# Refining a nanobody against peptidyl-Lys metalloendopeptidase

The target is the peptidyl-Lys metalloendopeptidase of *Pleurotus ostreatus*: ATFVGCSATRQTQLNAAASQAQTYAANALSYLNSHTSSTTRYTTWFGTFVTSRYNTVLSHFSSISSNTFSSYTFDCTCSDSGTYAFVNPSNFGYVTLCGAFWNAPVAGTDSRGGTLIHESSHFTRNGGTDDHVYGQAGAQSLARSNPAQAIDNADSHEYFAENNPALA

The starting nanobody is: QLQLVESGGGLVQAGGSLRLSCTASGFTRRMGWFRQGPGKEREFVASITYNGRSTYYADSVKGRFTISRDNAKNTLYLQMNSLKSEDTAVYYCAAAIYKNPGSIFDESGYAYWGKGTRVTVSS

This is the structural model for those sequences.
């Protein structure tokens, strides 16, 4: 990876997060390829299973899984304590980490690895998702009420990939 | 610390138009406008997602107000048309930059706030 303004400690944390994100992306894609009908995991985060929306989610994770997270550029110059990370969707592979990122676990819920999945889904080549809602409760509510927005929601992709607690 | 600075408020006659701007000093995701009329609680006006694919409006302003943003300039806009005396308020720019389970319609859905710009609509 390329680092901008990252301490040695933060570089170590980002290398671990990138490795976790690679695993999350690979596992999410593998799950979608092997589960081509409705499952609890899919419907919890993306809503009622409809082939066209499933194909959209599959295409997102196929693209994200093709990313090499260890080749990303990580920028540590943001200190905003209320922000995890952000990207410019048109500047592929460049992720700015902010203050909240460093308090997150590497894996789990709202994790460092999951944040990289969230931000990677924003890149235009990976689907260009928006932020309709944040948080597990909000994402689950969105999946029930508006599946079309759920498949365009970055946090919904993060929570599907994190799969915590695990769903079948 | 993220700073939000509103501008464009002023005195306008009923039926008139104003365009409010809000410049952010850094990155934002969800952005919105709230307003507080004399003696009233602050209320939701409009909200927009980062890519602009979702916009939301209070029923009282639908069809008259348009929210937009220019991410290259870190600027949020509110175009206010067909203004009424009940639109008289201090208008606040708001932003969310963290995951928030709160509603886009509530103050709890936003972490950062500008100081506001005053709009007065004369009858």
């Amino acid at each position: 990876a390329t680092f901008v303004g990252c301490s040695a400690t933060r570089q170590t944390q980002l290398n671990a997060a990138a490795s976790q994100a690679q695993t999350y992306a690979a596992n999410a894609l593998s799950y979608l390829n092997s589960h081509t009908s409705s499952t609890t995991r899919y419907t919890t985060w993306f809503g009622t299973f409809v082939t066209s929306r499933y194909n959209t989610v599959l295409s997102h994770f196929s693209s994200i899984s093709s990313n090499t997270f260890s080749s990303y550029t990580f920028d540590c110059t943001c200190s905003d304590s209320g922000t995890y990370a952000f990207v410019n969707p048109s500047n592929f592979g460049y992720v700015t980490l902010c203050g909240a990122f460093w308090n997150a676990p590497v894996a789990g819920t709202d994790s460092r690895g999951g944040t990289l999945i969230h931000e990677s889904s924003h890149f235009t080549r990976n689907g260009g998702t928006d932020d309709h809602v944040y948080g597990q409760a909000g994402a689950q509510s969105l999946a029930r009420s508006n599946p079309a927005q759920a498949i365009d929601n970055a946090d919904s992709h993060e929570y599907f990939a994190e799969n915590n607690p695990a769903l079948a | 610390q993220l700073q939000l600075v509103e501008s464009g408020g002023g005195l306008v006659q009923a039926g008139g138009s104003l365009r409010l701007s809000c410049t952010a000093s850094g990155f934002t995701r969800r952005m919105g406008w709230f307003r507080q009329g004399p003696g009233k609680e602050r209320e939701f006006v409009a909200s927009i997602t980062y890519n602009g694919r979702s916009t939301y409006y209070a029923d009282s302003v639908k069809g008259r107000f348009t929210i937009s943003r220019d991410n290259a300039k870190n600027t949020l806009y509110l175009q206010m048309n067909s203004l009424k005396s009940e639109d008289t308020a201090v208008y606040y720019c708001a932003a969310a930059i963290y995951k928030n389970p709160g509603s886009i319609f509530d103050e709890s859905g936003y972490a950062y706030w500008g100081k506001g710009t005053r709009v007065t609509v004369s009858s």

The target site combines loops around D80–P89 and G128–Y134 with nearby helices. It offers aromatic surfaces (Y84, F86, Y134) and many acidic side chains (D80, D110, D130, D131, D152, D155, E158). Numbering runs sequentially along each chain, without an antibody scheme. All structures and binding changes are computed rather than measured, reflecting a model's assessment of each interface.

## 1. F27V+N100F

Binder F27 rests against target F86, while binder N100 grazes target Y134. The pair of mutations is predicted to be deleterious, and the starting design remains the current lead. The variant cannot be placed reliably, so lost aromatic packing at position 27 is only a possible cause.

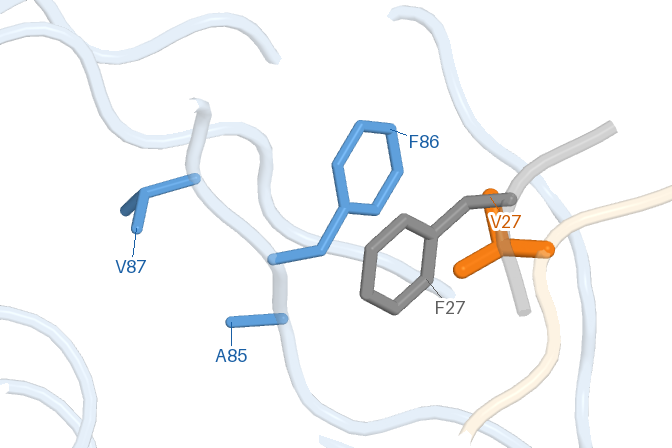
Binder mutation F27V near target A85, F86 and V87, with the old side chain gray, the new one orange and target residues blue. In every panel, a dashed line is a polar contact in that particular model; the discussion ignores those that don't recur across predictions.

## 2. I97Y+K99Y

Binder I97 lies against target T83. Binder K99 touches target Y134 and forms salt bridges with D110, D155 and E158. Computed binding goes up, and this variant becomes the current lead.

In a shifted pose, binder Y99 packs against target T83 and Y134, while Y97 has no stable partner. Binder R29, N51 and R53 gain hydrogen bonds. A better overall fit may outweigh the lost salt bridges, though neither tyrosine can be credited alone.

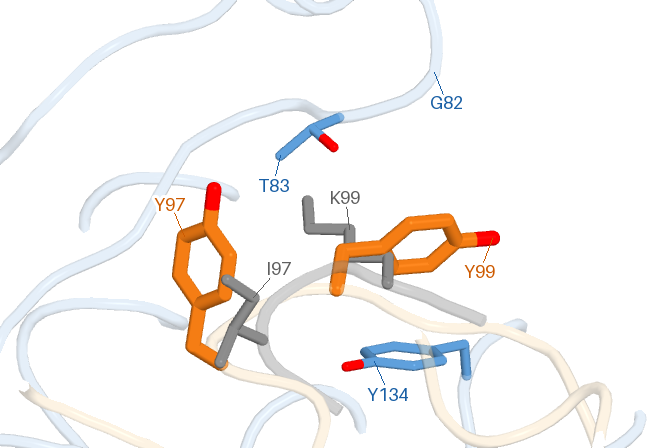
Binder I97Y+K99Y near target G82, T83 and Y134, with the old binder superimposed on the new pose.

## 3. R53K+S54H

Binder R53 hydrogen-bonds to the target G127 backbone and pairs with D152, and binder S54 hydrogen-bonds to target Q149. The calculation strongly disfavors this variant, which is discarded. No reliable pose emerges. Lysine may fail to reproduce arginine's hydrogen bonds, or histidine may crowd the site.

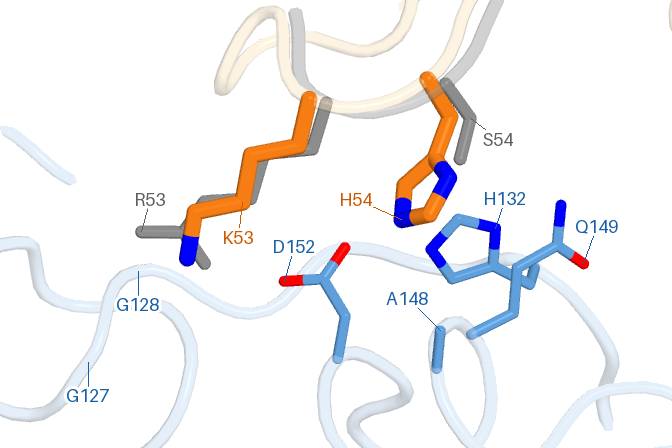
Binder R53K+S54H near target G127, H132, Q149 and D152.

## 4. N100R+P101Y+A111K

Binder N100 only brushes target Y134, and binder P101 and A111 make no persistent contact. The combination is predicted to be neutral, so the current lead stands.

The pose shifts, with binder R100 forming salt bridges to target D110, D155 and E158, binder Y101 meeting target G82, and binder K111 pairing with target D80. These attractive contacts do not explain the lack of gain.

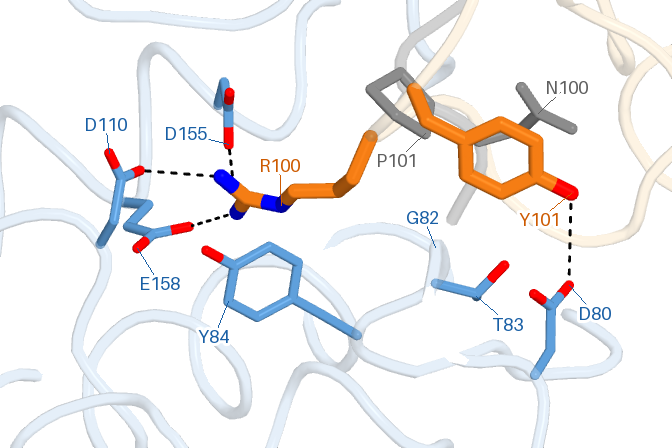
Binder N100R+P101Y near target G82, Y84, D110, D155 and E158, with the old binder overlaid on the new pose.

## 5. R29S+N100Y

Binder R29 lies against target H122, pairs with D131 and hydrogen-bonds to the V87 backbone. Binder N100 has marginal contact with target Y134. Computed binding goes down sharply, and the variant is dropped. Its placement is uncertain, but serine lacks arginine's reach and charge, a plausible cause. The aromatic residue at position 100 may also contribute.

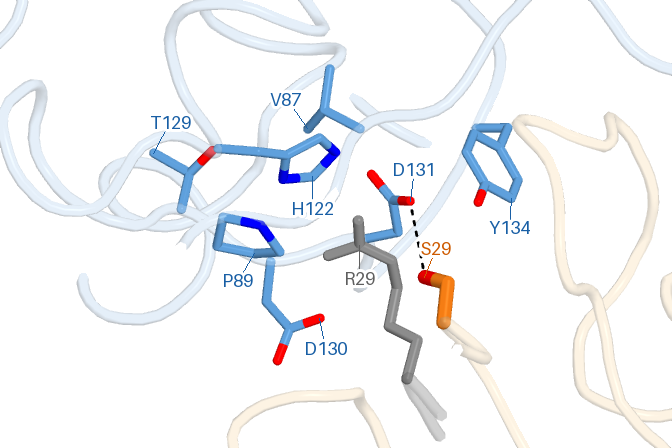
Binder R29S near target V87, H122 and D131.

## 6. N51S+N100R

Binder N51 packs against target D130 and hydrogen-bonds with G128, D130 and D152, while binder N100 skims target Y134. The variant outperforms the current lead in silico and replaces it.

The pose adjusts, and binder S51 bonds to target D130 through both backbone and side chain, as binder T49 regains a bond to that aspartate. Binder R100 pairs with target D80 and hydrogen-bonds to T83. The small hydroxyl and the added positive charge both plausibly suit these acidic patches, but their effects are not separated.

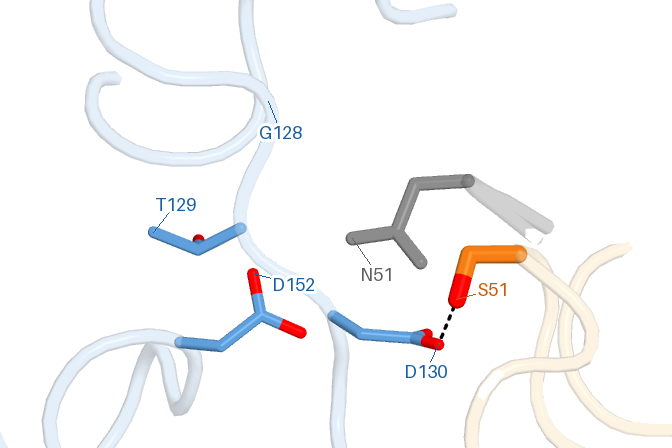
Binder N51S near target G128, D130 and D152.

## 7. A96S+P101Y+A111K

Binder A96 has no regular partner, P101 rests on target Y84, and A111 just reaches target D80. This variant underperforms in silico and is set aside.

Binder Y101 adds a hydrogen bond to target Y84, K111 touches target D80 without a salt bridge, and S96 stays unengaged. Elsewhere, binder T49 loses packing against target D130 and binder R53 loses its bond to target G128, which may outweigh the gains.

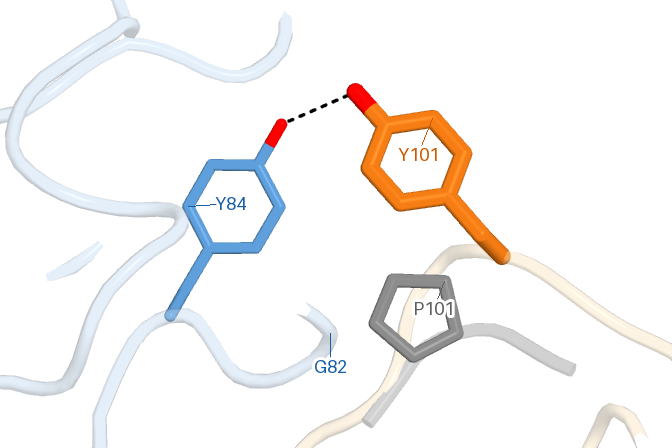
Binder P101Y near target G82 and Y84.

## 8. R29N+P101Y

Binder R29 packs against and hydrogen-bonds to target H122 and pairs with D131. Binder P101 contacts target Y84. The calculation slightly disfavors the variant, leaving the current lead in place.

Binder N29 makes only a hydrogen bond to target D131, and binder Y101 bonds to target Y84. Losing the salt bridge probably carries a cost, perhaps softened by new contacts from binder F27 and Y98.

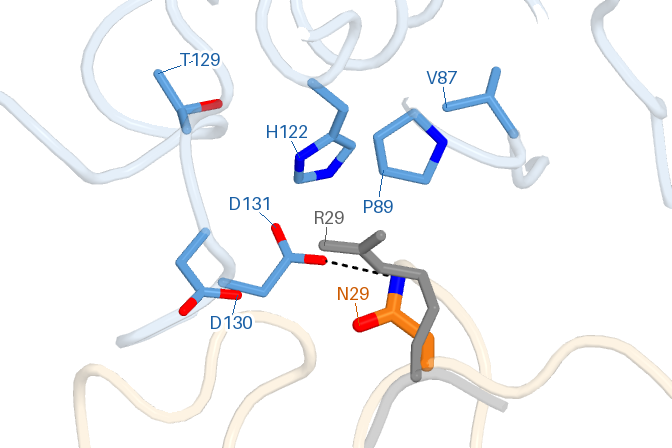
Binder R29N near target H122, D130 and D131.

## 9. G52D+P101Q

Binder G52 lightly touches target D130, and binder P101 sits against target Y84. Computed binding is essentially unchanged, and the mutations are not kept. Neither new residue holds a contact in the shifted pose, suggesting that both positions are tolerant. Binder R29 trades its salt bridge with target D131 for packing, possibly offset by new contacts elsewhere.

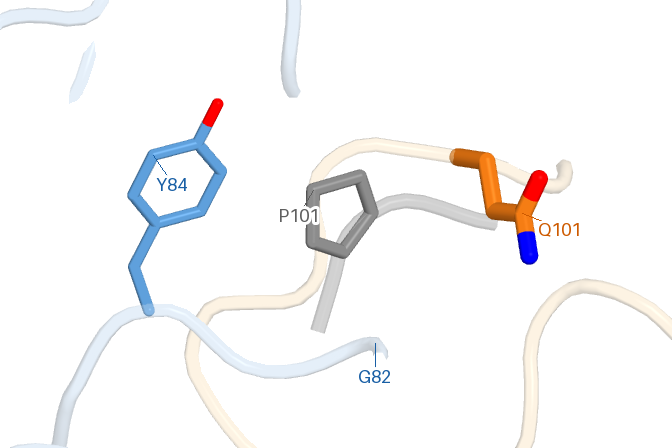
Binder P101Q near target G82 and Y84.

## 10. S54G+G102Y+A111K

Binder S54 hydrogen-bonds to target H132 and Q149. Binder G102 and A111 graze target Y134 and D80, respectively. The combination is predicted to be beneficial and becomes the current lead.

Binder K111 forms a salt bridge with target D80, whereas G54 and Y102 make only glancing contact. Binder T49 and Y56 now engage target H132, perhaps using room freed by glycine, and binder F27 returns to target F86. A111K also appears in variants 4 and 7 without a gain, so any benefit from it seems to depend on context.

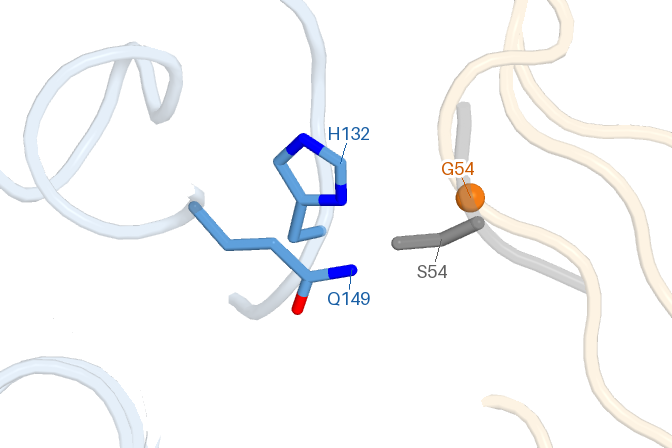
Binder S54G near target H132 and Q149.

## 11. R29S+Y50W

Binder R29 engages target H122 and D131. Binder Y50 leans on target P89 and bonds through its backbone to D130. Computed binding goes down, and the current lead is retained.

The pose moves, but binder W50 preserves the tyrosine's contacts, while S29 scarcely reaches target D131. Loss of the arginine is therefore the likelier cause.

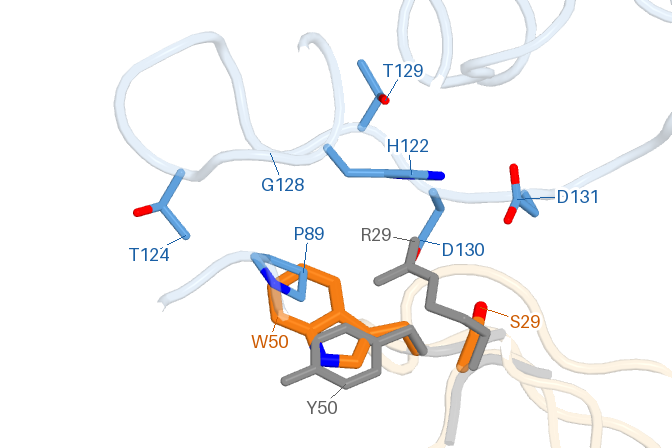
Binder R29S+Y50W near target P89, H122, D130 and D131.

## 12. R29K+R53K

Binder R29 holds target H122 and D131, and binder R53 links the target G128 backbone with D152. These charge-conserving mutations are predicted to be deleterious and are not adopted.

Binder K29 makes only faint contacts. Binder K53 keeps the salt bridge but loses the backbone hydrogen bond. Charge alone appears insufficient: arginine's flat guanidinium group can pack and donate hydrogen bonds in ways that lysine's amine cannot.

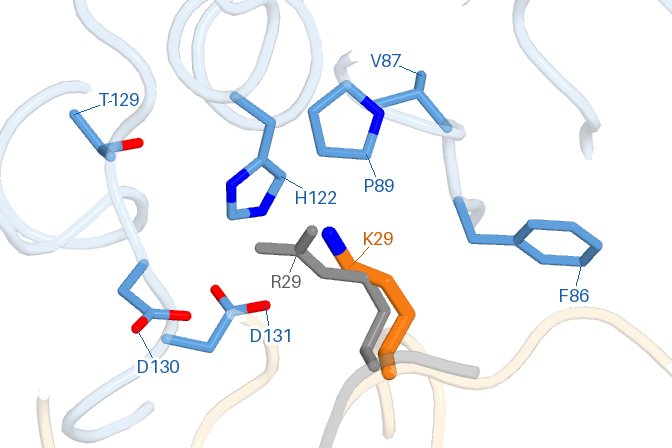
Binder R29K near target F86, V87, P89, H122 and D131.

## 13. Y56S+K111N

Binder Y56 hydrogen-bonds to target H132, and binder K111 pairs with target D80. The variant performs about equally in silico, so the current lead stays.

Binder S56 loses contact, while N111 hydrogen-bonds to target D80. Binder Y98 also finds new partners in target E119 and H122. The lost interactions appear either modest or compensated.

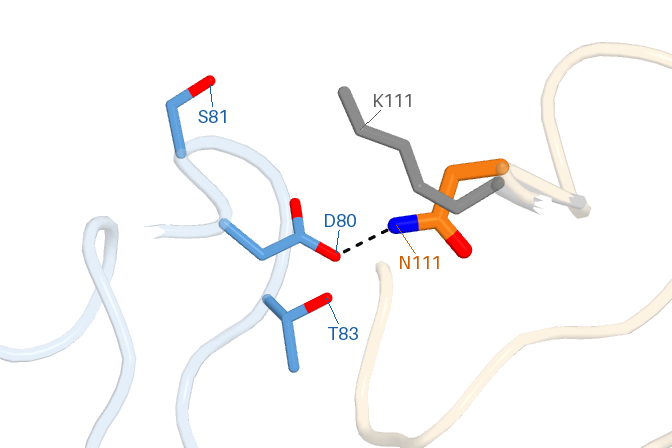
Binder K111N near target D80, S81 and T83.

## 14. Y98H+K111Q

Binder Y98 nestles among target Y84, A85, T115, H118 and Y134, hydrogen-bonding to D155, E158 and, backbone to backbone, Y84. Binder K111 pairs with target D80. The variant slightly underperforms in silico and is not kept.

Binder H98 instead contacts target G82 and Y134, and binder Q111 bonds to target D80 and T83. Binder Y99 now reaches target Y84, D110 and H118, which may partly replace the missing tyrosine.

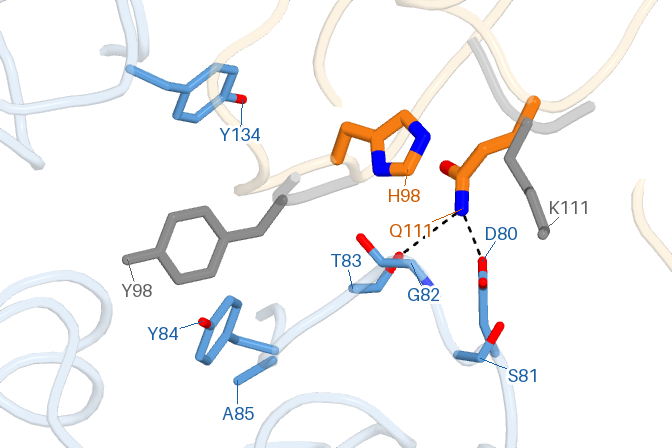
Binder Y98H+K111Q near target D80, G82, T83, Y84 and Y134.

## The resulting design

The best design overall is variant 10: QLQLVESGGGLVQAGGSLRLSCTASGFTRRMGWFRQGPGKEREFVASITYSGRGTYYADSVKGRFTISRDNAKNTLYLQMNSLKSEDTAVYYCAAAYYYRPYSIFDESGYKYWGKGTRVTVSS

It carries S51 and G54 in one loop and five further substitutions, in full N51S+S54G+I97Y+K99Y+N100R+G102Y+A111K. Its computed binding is far better than that of the start, although the predicted interface is only moderately confident.

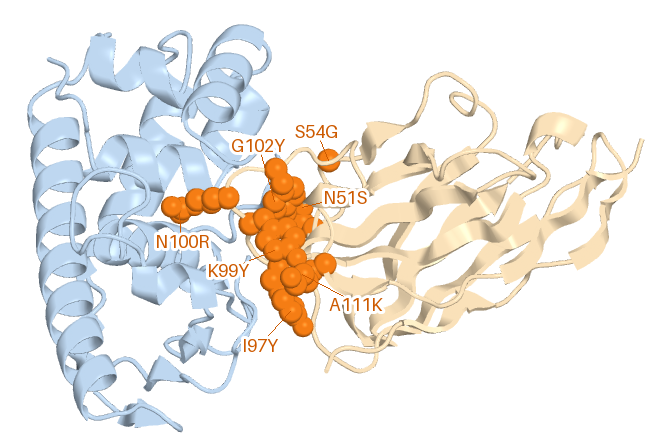
The final complex, with the target pale blue, the binder pale orange and side chains that differ from the start as orange spheres.

## What the target wants from a binder

The predictions favor arginine at binder position 29, against target H122 and D131, and at position 53, between target G128 and D152. Every variant replacing either one fares worse, though each also carries another mutation. Around target D130 and H132, the favored arrangement uses small binder residues: hydroxyl-bearing T49 and S51, with G54 nearby.

Aromatic side chains supply much of the modelled packing. Binder F27, Y50 and Y97 cover the target F86–P89 stretch, binder Y99 rests on target G82 and T83, and binder Y98 reaches toward the helices. Binder R100 complements target D110, D155 and E158, while position 111 accepts lysine or asparagine opposite target D80. Binder positions 52 and 56 appear tolerant.

The calculations argue against shortening the key arginines or swapping them for lysine. They also suggest caution with aromatics at binder position 100 and tyrosine at 101, which never appear in an improved variant, even when new contacts form.